Interviewer: What is the target, and where does the binder sit?

Designer: It is a putative restriction endonuclease domain-containing protein from Gammaproteobacteria. The site centres on two largely hydrophobic strands, one near each end of the chain, with neighbouring helices and loops. Every structure and binding effect discussed here is computed rather than measured.

Interviewer: The target sequence is: MIALLLIEVADSSYRYDQKTKIPLYARHSIAEVWLFDLTHQSVEVYNAPQPSGYSQRQIARAGQQLSPRLLPKVVVNLTELFEP

The starting minibinder, 66 residues long, is: DLDEVDEYTVIVIVGDRKFRITIPREDKDELFTLTIEDDEVTFESDSPGVTLREITDEEFDEIINQ

Backbone model:
């Protein structure tokens, strides 16, 4: 069994998650991690895990449909999450 | 490497709640829609093999430590 994608949704804990959880997931070789910042409606996408952390990071807009790199048919819709 | 496994796992963490979505290898090319609304997670798929369930912290630790 392989964890291909981990999605973490953060509101007030974004900095803690970025500095603490993301490196942990990289050490466990989680292939792709999405860190959602509910406060700023943004998503960081991490790829290419290494023991020292992920070597690739991208910023995407929450409120769009997002698909994992290795599962392109999986569509994540967070529109209701960010709407009042 | 993906062709060597029977299933794929997506983990969703919302606050203290953790969810596991399991996608059989033969269904990875089917269309799926994951919706996260507040702390509710829903999953829509034409494939009966795709499952979603809430998991405990212990189950989560077991998954990432494998």

Each candidate alters the template, meaning the best design so far. What does T33I do?

Designer: Binder Thr33, on strand 3, grazes target Val75. Predicted affinity holds steady. Isoleucine only grazes it too, so probably little extra surface is buried.

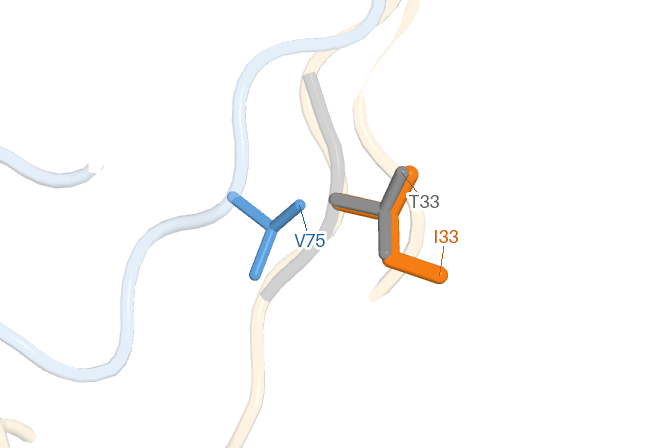
T33I beside target Val75, with the old side chain gray, the new one orange and target residues blue. Here and below, any dashes link polar atoms that lie close in one sampled model; the discussion ignores those that don't recur across predictions.

Interviewer: And E37D+I63E?

Designer: Binder Glu37, on strand 3, rests against target Glu80, and Ile63, in the binder's helix, against target Met1. The modelled interface is comparable. Neither replacement keeps a steady contact, and binder Ile64 leaves target His28, suggesting these contacts are dispensable here.

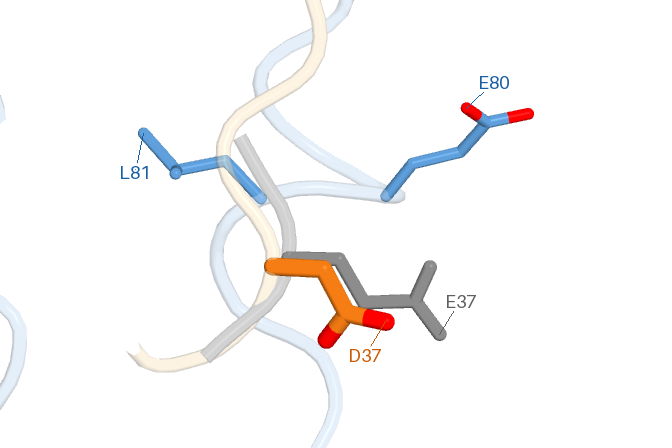
E37D with target Glu80 and Leu81.

Interviewer: What about F60Y?

Designer: The binder's helical Phe60 lies against target Leu6. Predicted affinity hardly moves. Tyrosine hydrogen-bonds to target Tyr25 instead, while binder Ile64 loses target Ile30, plausibly an even trade.

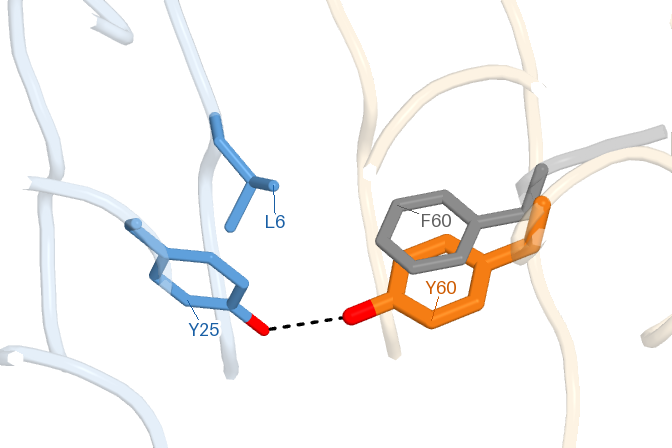
F60Y with target Leu6 and Tyr25.

Interviewer: How does V5I+E7A fare?

Designer: Binder Val5, in a loop, contacts target Ile2, and Glu7, on binder strand 1, brushes target Met1 and Ile2. The modelled interface is no better or worse. Both positions lose contact, so they seem peripheral.

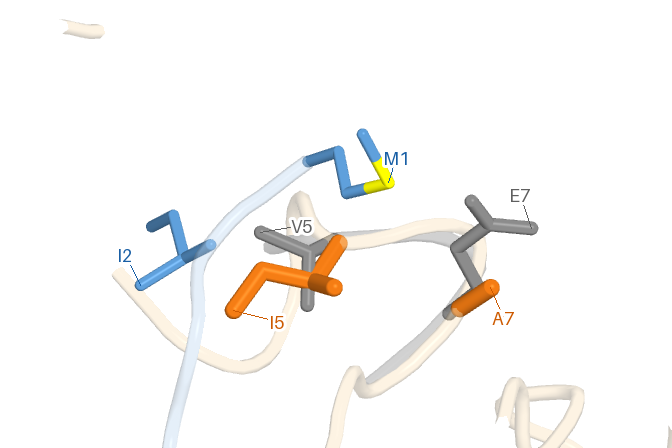
V5I+E7A with target Met1 and Ile2.

Interviewer: And F32Y+N65L?

Designer: Binder Phe32, on strand 3, makes backbone hydrogen bonds with target Lys73 and Val75 and touches Val74. The binder's helical Asn65 hydrogen-bonds to target His28. Predicted affinity stays level. Tyrosine preserves the pairing, as expected for backbone bonds, and leucine leans on His28. Some strand 1 contacts move from target Leu4 to Ala3.

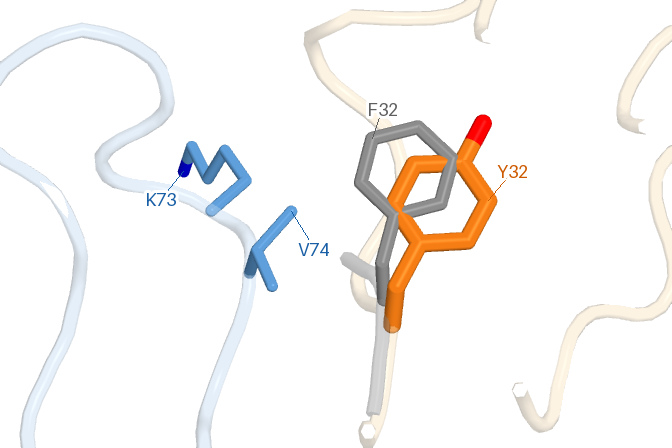
F32Y with target Lys73 and Val74.

Interviewer: What happens with E30A?

Designer: Binder Glu30, on strand 3, scarcely reaches target Lys73. The swap leaves predicted affinity about the same. Alanine is similarly distant, and the opposite charges apparently contribute little.

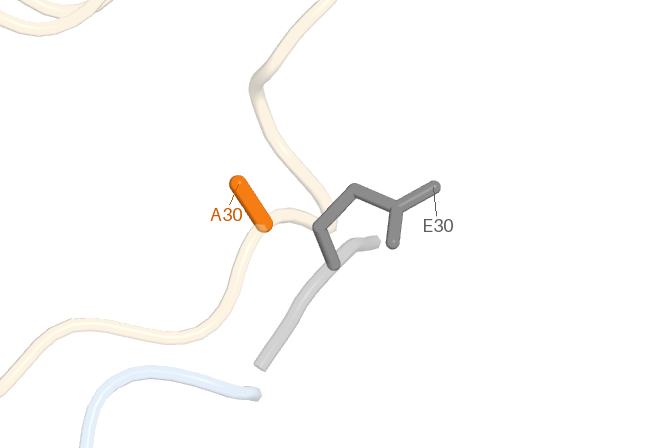
E30A, with no target residue close enough to draw.

Interviewer: What about L31Y+E37K?

Designer: On binder strand 3, Leu31 skims target Lys73 and Val75, while Glu37 meets target Glu80. The modelled interface is about as good as before. Tyrosine skims only Lys73, and lysine lies against Glu80 without a salt bridge, perhaps why reversing the charge brings nothing.

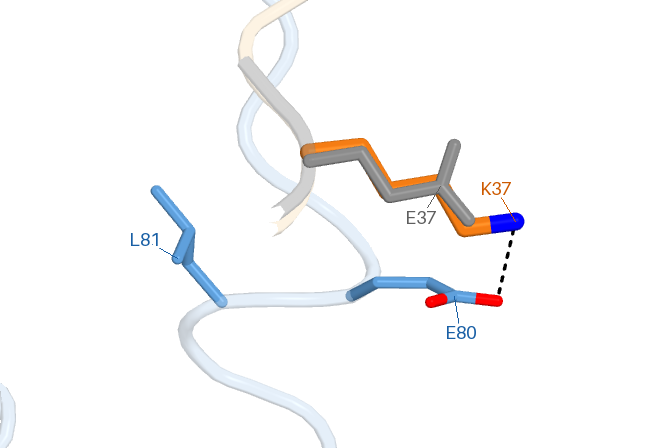
E37K with target Glu80 and Leu81.

Interviewer: And E37D alone?

Designer: It shortens the binder side chain that touches target Glu80. There is no real change in predicted affinity. Aspartate merely brushes target Glu83, again suggesting the Glu80 contact matters little.

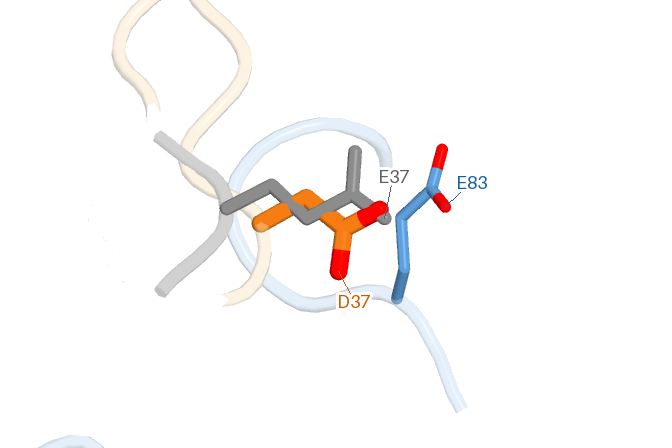
E37D near target Glu83, with the old binder laid onto the new pose.

Interviewer: What does V14W+E30Y do?

Designer: Binder Val14, on strand 1, contacts target Val9, and binder Glu30 grazes target Lys73. Predicted affinity is essentially unchanged. Tryptophan keeps Val9, while tyrosine forms backbone hydrogen bonds with target Lys73 and Val75 and touches Val74. Binder Asp27 also gains a salt bridge to Lys73. The contacts don't explain why these additions bring no benefit.

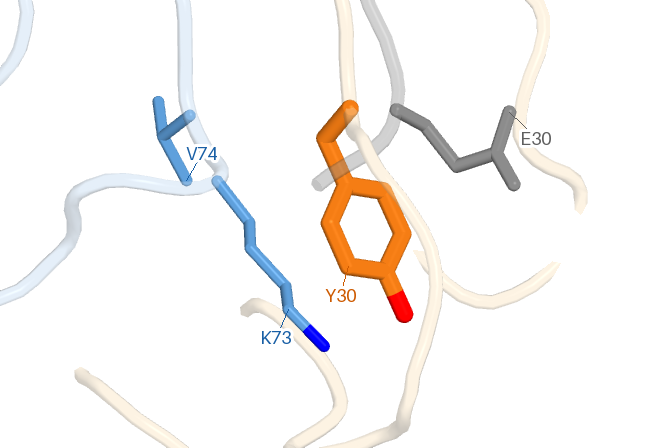
E30Y with target Lys73 and Val74, the old binder overlaid on the new pose.

Interviewer: And E37H?

Designer: This again replaces the binder glutamate beside target Glu80. The modelled interface neither improves nor deteriorates, so the starting design remains the template. Histidine hardly reaches Glu80, consistent with a tolerant position.

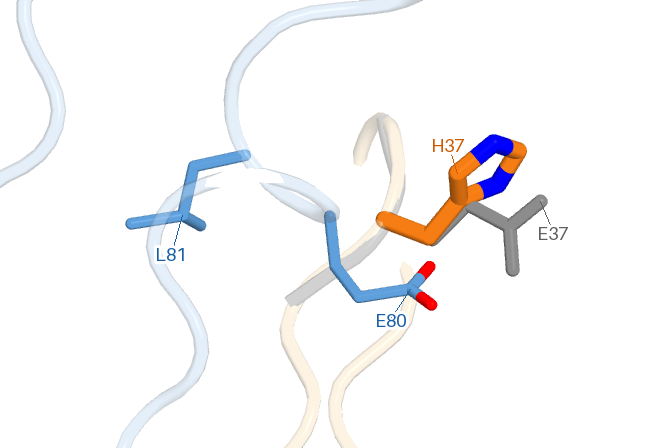
E37H with target Glu80 and Leu81.

Interviewer: How about D1T+N65W?

Designer: Binder Asp1, in a loop, has no steady partner, and binder Asn65 hydrogen-bonds to target His28. Predicted affinity stays put. Threonine remains free, while tryptophan spreads over target Leu24, Tyr25 and His28. Binder Ile64 loses His28 and strand 1 contacts shift, possibly cancelling any gain.

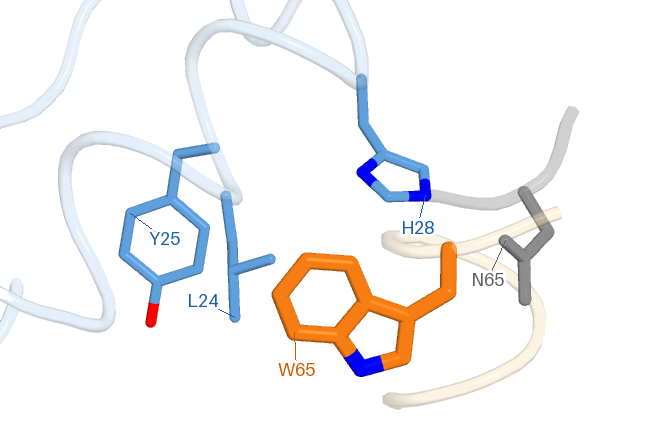
N65W with target Leu24, Tyr25 and His28.

Interviewer: What comes of E30I+F60Y?

Designer: Binder Glu30 grazes target Lys73, and binder Phe60 lies on target Leu6. The modelled interface improves, and this candidate becomes the template. Binder Ile30 makes backbone hydrogen bonds with target Lys73 and Val75, the original partners of binder Phe32, which suggests strand 3 slides by two residues. Binder Val10, Ile23 and Phe32 gain target Ile7, Val74 and Val76 respectively, while Tyr60 only brushes target Leu6 and Tyr25.

Isoleucine favors strands and may stabilize this pairing. F60Y alone is neutral, but the swaps could cooperate, and the similar bonds in V14W+E30Y show that pairing doesn't guarantee a gain.

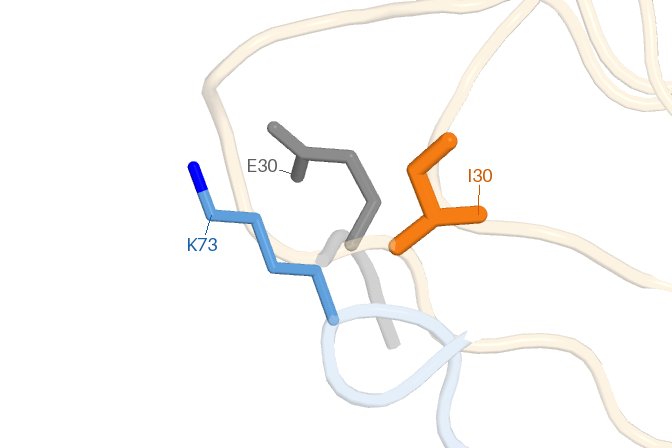
E30I with target Lys73, the old binder overlaid on the new pose.

Interviewer: What does T33I do on this template?

Designer: Binder Thr33 now rests against target Asn77. Predicted affinity falls sharply. Isoleucine contacts target Glu80 instead, binder Thr35 loses its hydrogen bond to target Thr79, and binder Glu37 leaves target Leu81. The same swap is harmless in the starting design, so the shifted strand probably puts it in a more polar, less forgiving spot.

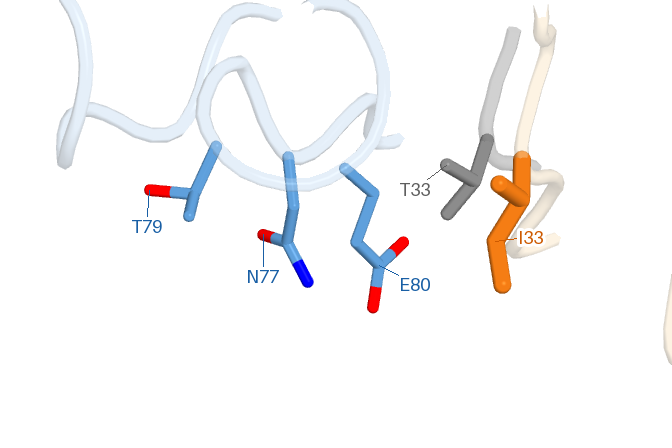
T33I with target Asn77, Thr79 and Glu80.

Interviewer: And V14Y+T42S?

Designer: Binder Val14 touches target Val9, while Thr42, on binder strand 4, has no steady target contact. Predicted affinity rises, and both swaps enter the template. Tyrosine reaches target Leu38 as well as Val9, and serine stays out of contact. Wider hydrophobic coverage may help, since the earlier tryptophan contacts only Val9, but neither swap appears alone.

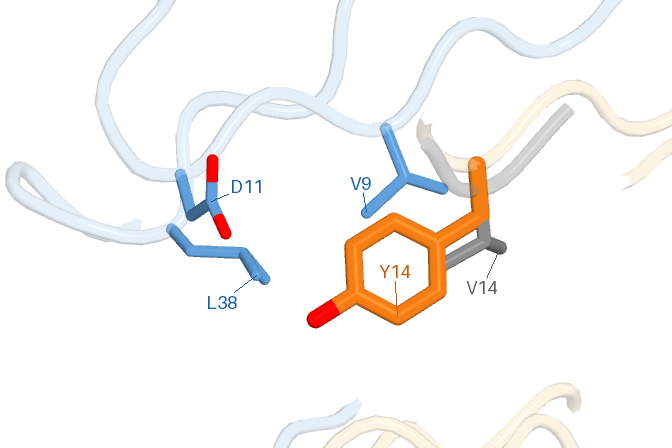
V14Y with target Val9, Asp11 and Leu38.

Interviewer: What about N65Y?

Designer: Binder Asn65 still hydrogen-bonds to target His28. The modelled interface is on a par with the template. Tyrosine lies against His28, apparently a fair exchange for the bond, and some strand 1 contacts move from target Leu4 to Ala3.

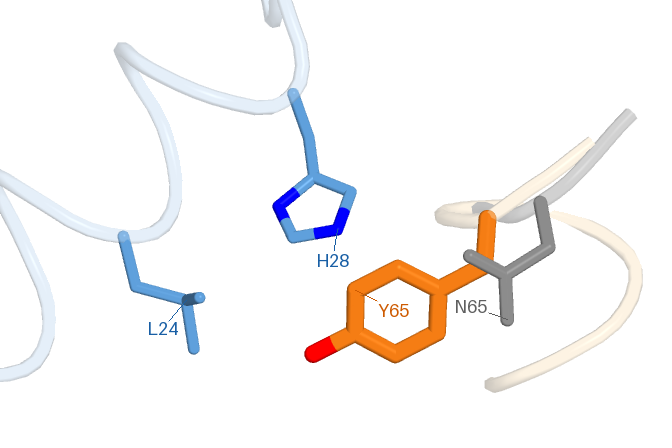
N65Y with target Leu24 and His28.

Interviewer: And S47N+N65Y?

Designer: Binder Ser47 sits in a loop without a steady target partner, and binder Asn65 has its bond to target His28. The modelled interface deteriorates. Asn47 makes no lasting contact and tyrosine again meets His28, but binder Thr35 and Ile64 lose target Thr79 and His28 respectively. Since N65Y alone is neutral, S47N or the combination seems responsible, perhaps through the binder's fold.

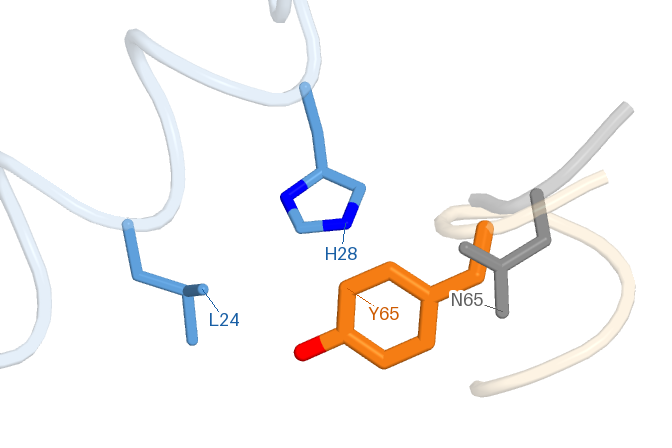
N65Y, from S47N+N65Y, with target Leu24 and His28.

Interviewer: How does T33I+S47N fare?

Designer: Binder Thr33 contacts target Asn77, and binder Ser47 is off the interface. Predicted affinity falls steeply. The complex cannot be modelled reliably, so new contacts are unknown. Both swaps occur in earlier setbacks, and either could contribute.

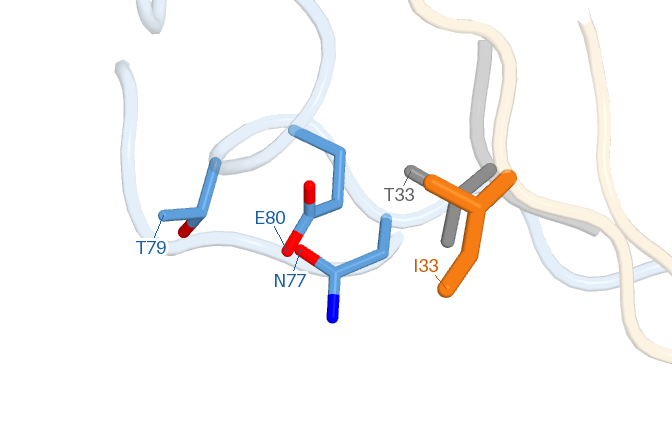
T33I, from T33I+S47N, with target Asn77, Thr79 and Glu80.

Interviewer: What does F43I do?

Designer: Binder Phe43, on strand 4, has no steady contact with the target. The modelled interface improves, and the swap joins the template. Isoleucine has none either, and binder Val12 loses target Ile7, so the contacts don't explain the gain. Altered packing within the binder is one possibility.

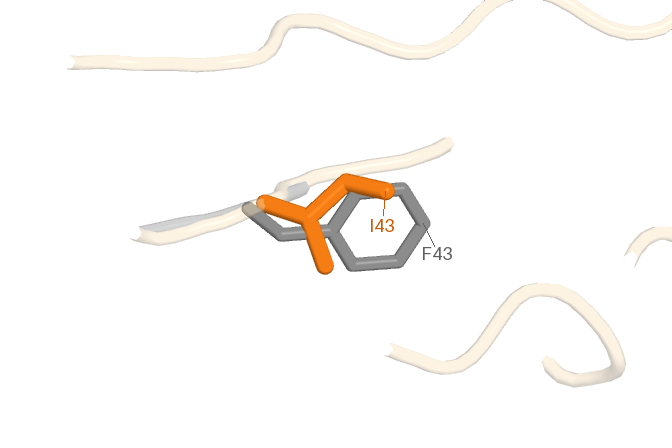
F43I, with no target residue close enough to draw.

Interviewer: And I13P+L34F?

Designer: Binder Ile13, on strand 1, touches target Leu6 and Glu8 and pairs its backbone with Ile7 and Val9. Binder Leu34, on strand 3, touches target Ile7 and Leu78 and pairs with Asn77 and Thr79. The modelled interface deteriorates severely. Proline keeps the side-chain contacts, phenylalanine moves to target Leu81, and both positions lose their backbone bonds. Proline lacks the amide hydrogen used in strand pairing, and phenylalanine may be too bulky, but their effects can't be separated.

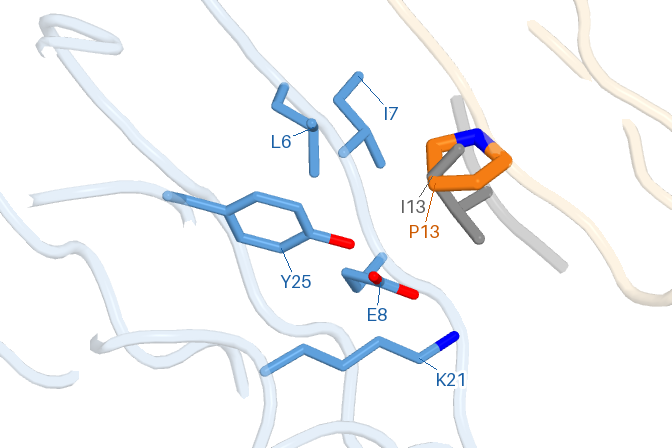
I13P with target Leu6, Ile7, Glu8, Lys21 and Tyr25.

Interviewer: Which design is best overall?

Designer: The one carrying V14Y+E30I+T42S+F43I+F60Y. Its predicted affinity is far above that of the start, and its interface is modelled with confidence.

Its sequence is: DLDEVDEYTVIVIYGDRKFRITIPREDKDILFTLTIEDDEVSIESDSPGVTLREITDEEYDEIINQ

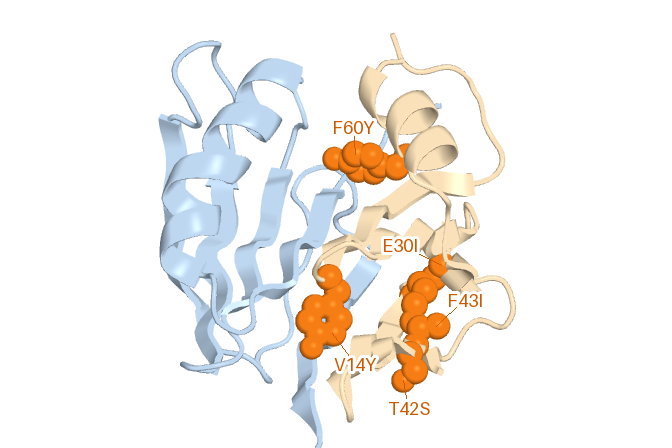
The final complex, target pale blue and binder pale orange, with side chains that differ from the start as orange spheres.

Interviewer: So what does this target want from a binder?

Designer: The predictions favor backbone pairing with both target strands, supported by hydrophobic side chains. On binder strand 1, Thr9, Ile11 and Ile13 pair along target Leu4 to Val9, and binder Tyr14 covers target Val9 and Leu38. On binder strand 3, the nonpolar Ile30, Phe32, Leu34 and Ile36 pair along target Lys73 to Leu81. Between them, the small polar Thr33 and Thr35 meet target Asn77 and Thr79. Away from the interface, isoleucine is favored over phenylalanine at binder position 43.

They show no benefit from the charge changes at binder position 37 or larger side chains at 65. They disfavor isoleucine at 33 once the strand has shifted, the combinations containing S47N, and proline at 13 together with phenylalanine at 34, which costs backbone pairing on both strands.